Engineer: What surface does this binder cover on the beta subunit of a Rhodospirillales aromatic-ring-hydroxylating dioxygenase?

Analyst: An exposed strand, an arginine-rich helix beside it, and the surrounding loops. Nothing here has been made or assayed, so every structure and binding effect is a prediction.

Engineer: The target sequence is MDKKTCFTIQEIETFLFMEARLLDERRYSDWLKLFSLTAWYWVPISKEQENPYDHVSIIYDDRKLLETRLRRLNNKNIHAENPPTQTSRIIGNVTLENIDETSCIVDVSSQFQIVEFRGNRQRIFAGKIMHHLSFNRNKFFIDGKRIDLVNAEGMMEGITILF

Our first baseline, an 88-residue minibinder, is MSKEQEKELNDILKDLPKDLQKKLEKAHNEFVKAASKGEEPEEASEYYKLLKESAKILSKAKGKPIGIDSLGDQLFVLGMSVAEYENQ

This is the structural model for those sequences.
Amino acid sequence: MDKKTCFTIQEIETFLFMEARLLDERRYSDWLKLFSLTAWYWVPISKEQENPYDHVSIIYDDRKLLETRLRRLNNKNIHAENPPTQTSRIIGNVTLENIDETSCIVDVSSQFQIVEFRGNRQRIFAGKIMHHLSFNRNKFFIDGKRIDLVNAEGMMEGITILF
Amino acid sequence: MSKEQEKELNDILKDLPKDLQKKLEKAHNEFVKAASKGEEPEEASEYYKLLKESAKILSKAKGKPIGIDSLGDQLFVLGMSVAEYENQ
């Protein structure tokens, strides 16, 4: 069987690292452009949740809700975003889980650690991300993003950052 | 808050029991008020619990996924800050 190669793992890693950089630099408009118009952004309440319709999630945003979240994060008159939250994240353990070379679609898992600094307090978020990516016209687009937080079930406060 | 925003907010919340709507609105307003003063909200955990309960009810009633934090963002933008955000 002839193999048609849409992309390499190095190109996927470059994309994920660039995404992480956009988020840490608070370049949220550029980050949102990585998402397709029908994309979803999902933080389930537990890693065992397989269907967003079966249980409540911490976050389940379509494109409109993602835009709403970015408007909130950019609002200078809200204490939670003034002074701005600072973050530094590491992305690793990048693994291609499913590849559809005909449609140029790939599911990519990775692990992350994010240090959040806000109001002289530091928090750590950690977990796994699944990216559902499509590749066309030499660009990757996020069609879906799932974030499994290590302590999601113990979450008792709102989310102040993007993953 | 415009009539459009008020209608959208009501459409989101109409499936909640009235007492839950009142508790949620009160907790939301207290959370926002504390945050605007640079204070840690006294009832942040209670607000989160009310959002969680509300999201469960709304998700079932509307037949679509609703996130706890996602609902909080909608309430915030529709209820208090949309005019300030749009003037940026």

E39K+K64E: keep or toss, binding-wise?

Analyst: Either; predicted binding is unaffected. Both are binder loop positions. Residue 39 has no lasting target contact with either charge, and 64 only grazes target Y53. Binder I66 gains a backbone hydrogen bond with target S57, to no evident benefit. The baseline stays.

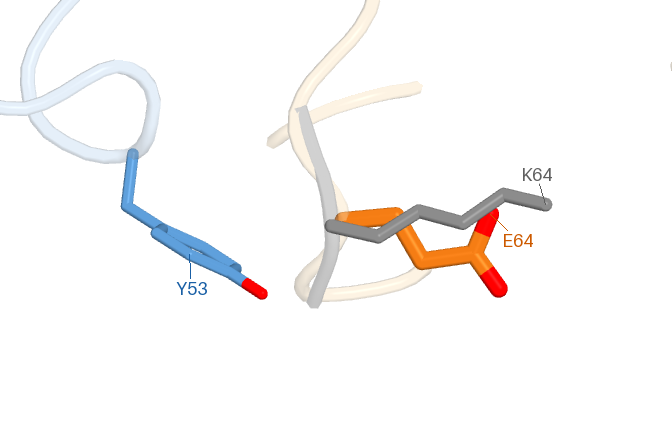
K64E near target Y53, with the old side chain gray, the new one orange and target residues blue. Here and below, any dashes link polar atoms that lie close in one sampled model; the text follows the consensus of the predictions, so the two can differ.

Engineer: What's your verdict on G63A+K64Y: a help, a hindrance, or neither?

Analyst: A major predicted hindrance. Both loop residues originally just brush target Y53, and the variant has no reliable bound arrangement. Glycine may allow a turn that alanine resists, or tyrosine may be too bulky, but neither mutation is isolated.

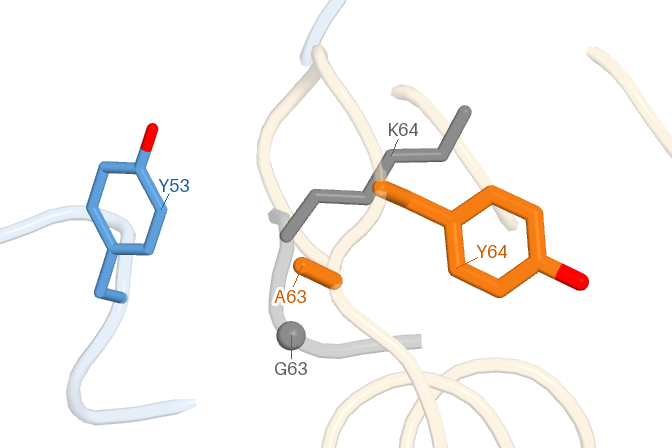
G63A+K64Y near target Y53, with the variant laid onto the earlier design's pose.

Engineer: Hypothetically, would D69E+S81V make binding worse or better?

Analyst: Neither, as modelled. Binder D69, in helix 4, rests against target I58, I59 and I159, hydrogen-bonds backbone to backbone with I58, bonds to the I159 backbone and forms a salt bridge with target R69. The longer glutamate loses that bridge, keeps the rest and reaches target G158, so the bridge seems dispensable. Binder residue 81 engages the target in neither form.

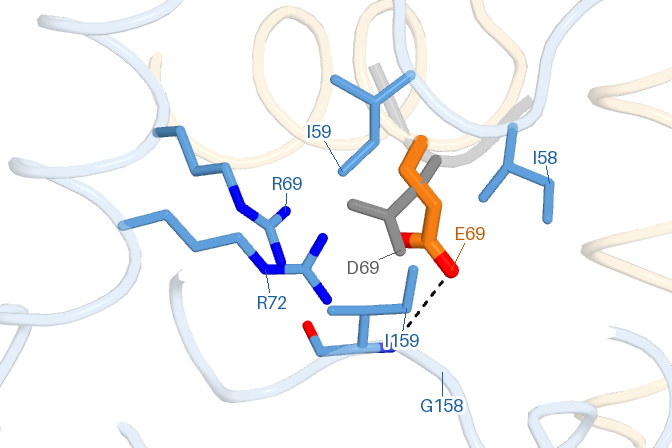
D69E among target I58, I59, R69, R72, G158 and I159.

Engineer: Should Y85D be considered a downgrade from the baseline?

Analyst: No, essentially a lateral move in the predictions. Y85, late in binder helix 4, skims target N75, and aspartate makes no persistent contact. The ring apparently contributes little.

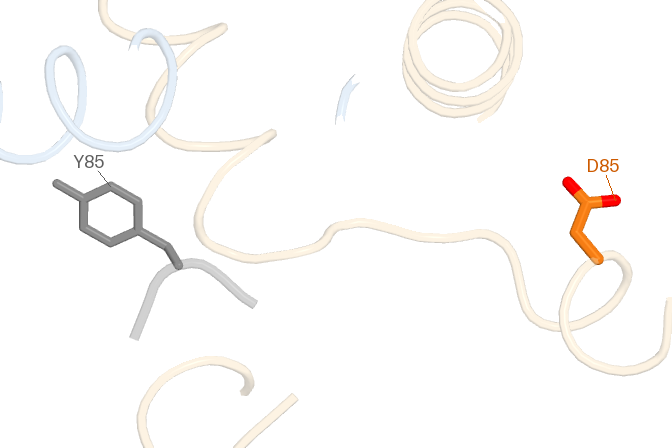
Y85D, with the old binder laid onto the new pose and no target residue close enough to draw.

Engineer: A44P: keep or toss?

Analyst: Either; computed binding holds level. Alanine and proline both just graze target M156 from the loop before binder helix 3. Proline restricts the backbone, which this spot seems to tolerate.

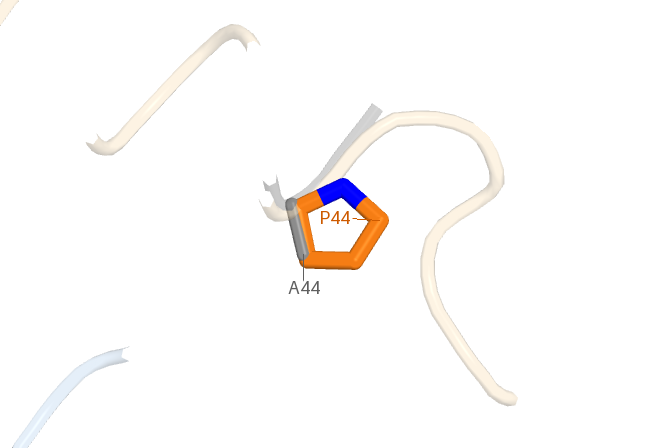
A44P, with no target residue near enough to be drawn.

Engineer: Could you give me your verdict on S70N?

Analyst: A severe hindrance to predicted binding. S70, in binder helix 4, hydrogen-bonds to target D61 and the backbone of target Y60. With asparagine, no dependable complex emerges. Although also polar, the longer amide probably cannot fit where the small hydroxyl reaches both partners.

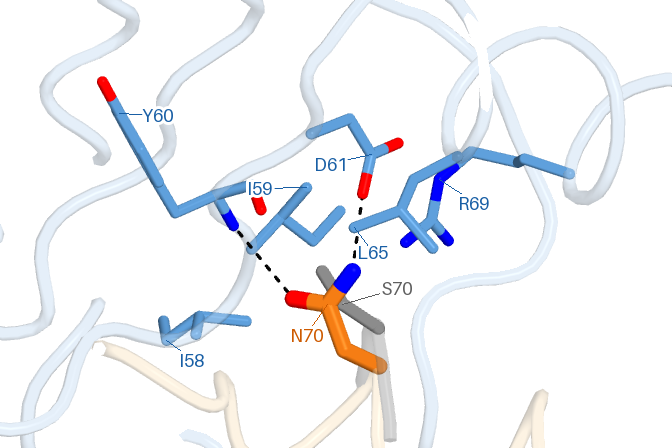
S70N among target I58, I59, Y60, D61, L65 and R69.

Engineer: Would D69S+Y85D make this binder worse or better?

Analyst: Neither, by prediction. Binder S69 keeps its backbone bond and contact with target I58 and hydrogen-bonds to target R69 in place of the salt bridge, but loses target I59 and I159. Binder I68 picks up target M156, perhaps compensating. Y85D again gives up only a faint touch on target N75.

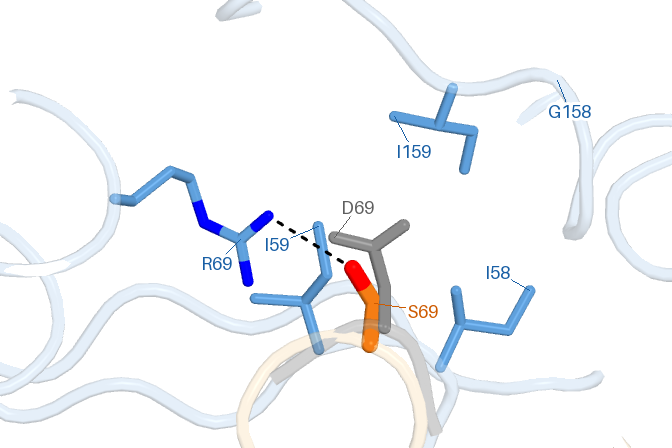
D69S beside target I58, I59, R69, G158 and I159.

Engineer: Is E8P+D69E a downgrade?

Analyst: Yes, a predicted downgrade. Proline removes the salt bridge from E8, in binder helix 1, to target K64. Binder E69 keeps its backbone bonds but lacks the bridge to target R69 and side-chain contact with target I159, and binder K56 leaves target V56. Since D69E is tolerated alongside S81V, I suspect the proline, which could also distort its helix, though it is never tried alone.

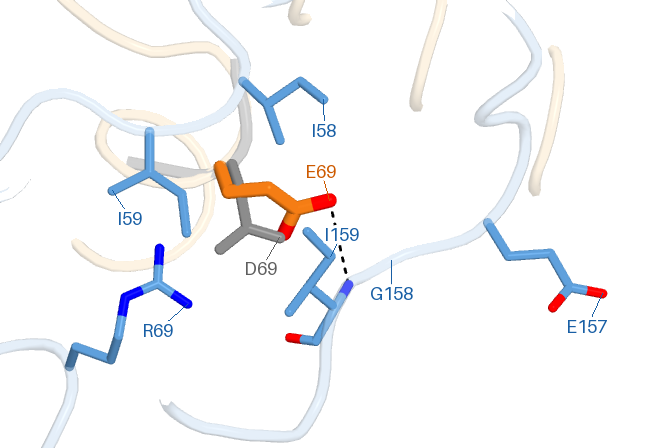
D69E beside target I58, I59, R69, E157, G158 and I159.

Engineer: Keep or toss A35L?

Analyst: Either; expected binding is about the same. A35, in binder helix 2, has only glancing contact with target H79. Leucine settles against target A80 and forms a backbone hydrogen bond with it. The contacts don't explain why that brings no gain, and the baseline stands.

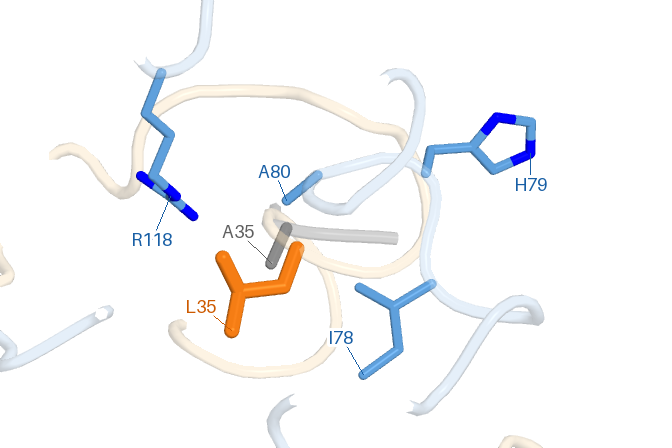
A35L near target I78, H79, A80 and R118.

Engineer: D73P: a help, a hindrance, or neither?

Analyst: A large hindrance, as computed. D73, in binder helix 4, forms salt bridges with target R69 and R72. Proline still lies against both arginines but cannot pair with their charges. Binder D69 also loses its bond to the target I159 backbone while gaining one to target R69. The lost charge and proline's strain on the helix could both contribute.

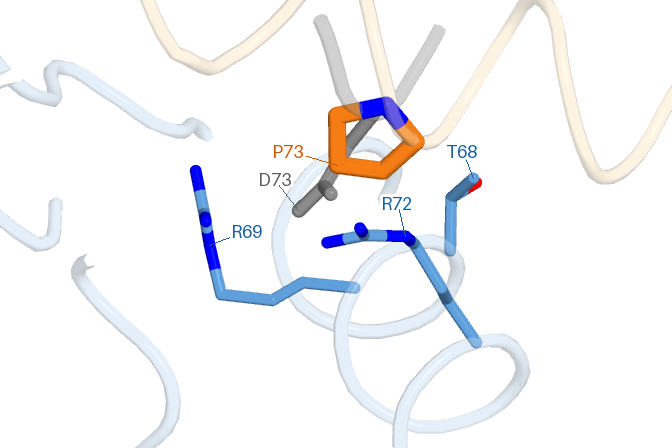
D73P facing target T68, R69 and R72.

Engineer: Hypothetically, is P65L+F76A worse or better?

Analyst: Far worse in the predictions. Binder loop residue 65 nestles against target P52, Y53 and Y60 as either proline or leucine. F76, in binder helix 4, covers target R72 and I78, whereas alanine scarcely reaches R72, and binder M80 takes up contact with I78. Losing the aromatic ring is a plausible cause, but so is losing proline's rigidity.

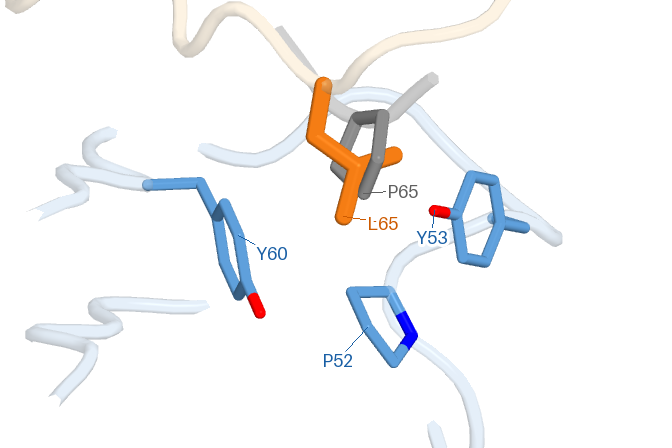
P65L against target P52, Y53 and Y60.

Engineer: Should we consider K64R a downgrade?

Analyst: No, a sideways move for predicted binding. Arginine preserves this binder loop position's positive charge and its slight touch on target Y53, so little changes.

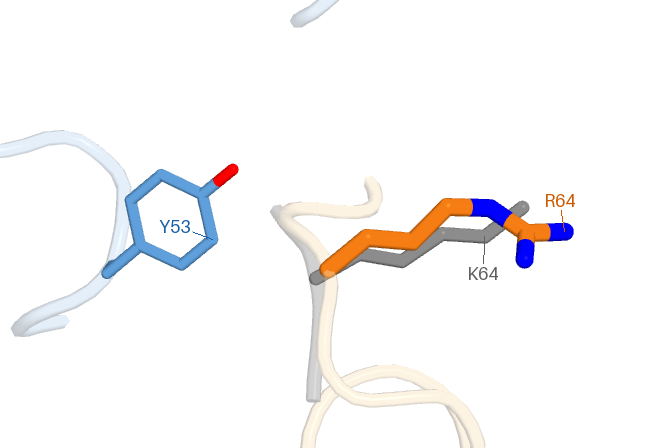
K64R next to target Y53.

Engineer: D69L: keep or toss?

Analyst: Keep; predicted binding improves, making this the new baseline. Leucine gives up the salt bridge with target R69 and the bond to the target I159 backbone. It retains the backbone bond to target I58 and lies against I58, I59, I159 and now M156. That greasy patch plausibly suits leucine better than aspartate, glutamate or serine.

New polar links may help too: binder S45 hydrogen-bonds to target E157, binder Y48 to the target G158 backbone, and binder K52 forms a salt bridge with target E153.

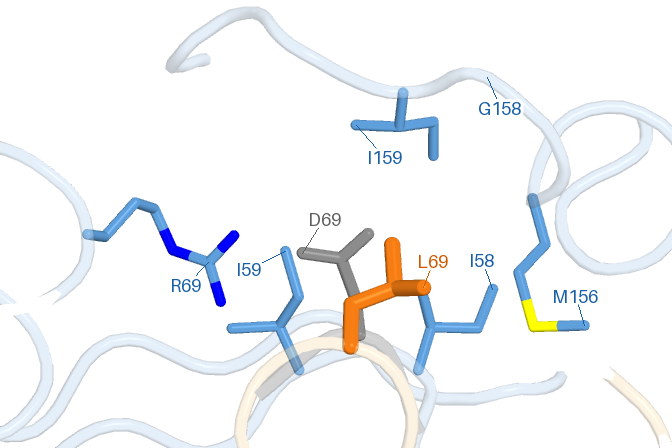
D69L among target I58, I59, R69, M156, G158 and I159.

Engineer: What's your verdict on K64E by itself, on this baseline?

Analyst: A serious predicted hindrance. Binder residue 64 loses its light touch on target Y53, the binder shifts position, and binder K52 comes away from target V56. So faint a contact hardly explains the drop. Charge reversal may matter, but the same mutation is tolerated with E39K in the starting design, so any such effect depends on context.

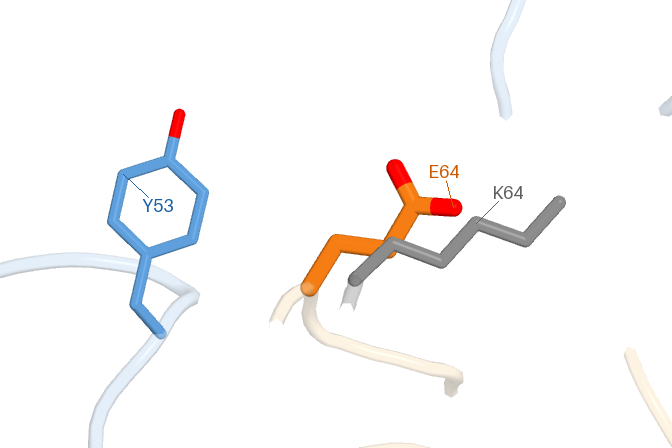
K64E shown with target Y53.

Engineer: Would A44D+S45E make the binder worse or better?

Analyst: Better, as modelled, so it becomes the baseline. Binder residue 44 has no stable target contact before or after, and S45E, in helix 3, removes the hydrogen bond to target E157. Binder Y48 loses target E157 and G158, and binder K52 loses its bridge to target E153.

The gains come in the preceding binder loop: G38 forms a backbone hydrogen bond with target H79, while E40 and E43 form salt bridges with target R118 and R72, respectively. The added negative charge may steer this region away from the target's glutamates and toward its arginines, though neither mutation can be credited alone.

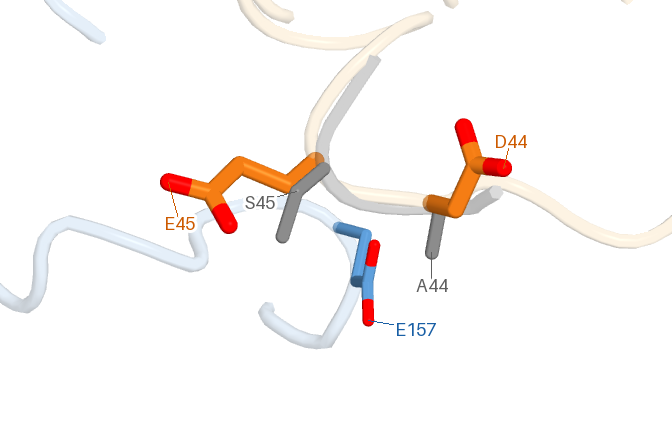
A44D+S45E near target E157.

Engineer: Which design comes out best overall?

Analyst: The one carrying A44D+S45E+D69L, with a confidently modelled interface and far better predicted binding than the start. Its sequence is MSKEQEKELNDILKDLPKDLQKKLEKAHNEFVKAASKGEEPEEDEEYYKLLKESAKILSKAKGKPIGILSLGDQLFVLGMSVAEYENQ

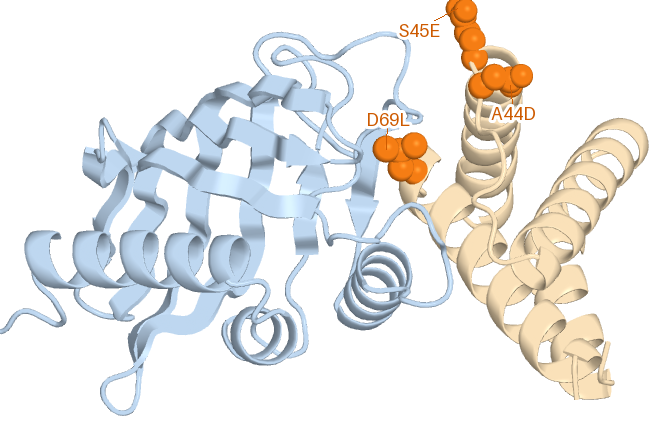
The final complex, with the target pale blue, the binder pale orange and side chains that differ from the start as orange spheres.

Engineer: So what does this target want from a binder?

Analyst: The predictions favor an interface built around binder helix 4. Binder residues 68 and 69 pair their backbones with target S57 and I58, and a hydrophobic side chain such as leucine at 69 suits target I58, I59 and I159. They favor a small hydroxyl at binder 70 for target Y60 and D61, and an acid at binder 73 for target R69 and R72. Acids in the binder loop, E40 and E43, meet target R118 and R72.

Around that core, binder P65 sits against target P52, Y53 and Y60, and binder F76, V77 and M80 cover the target helix and the loop after it. P65 and F76 are worth preserving, though they are only changed together. Binder 81 and 85 look permissive.

The predictions argue against asparagine at binder 70, proline at 73 and, less certainly, proline at 8. They also favor leaving binder G63 alone and keeping 64 positively charged, since that loop can be sensitive despite making so little contact with the target.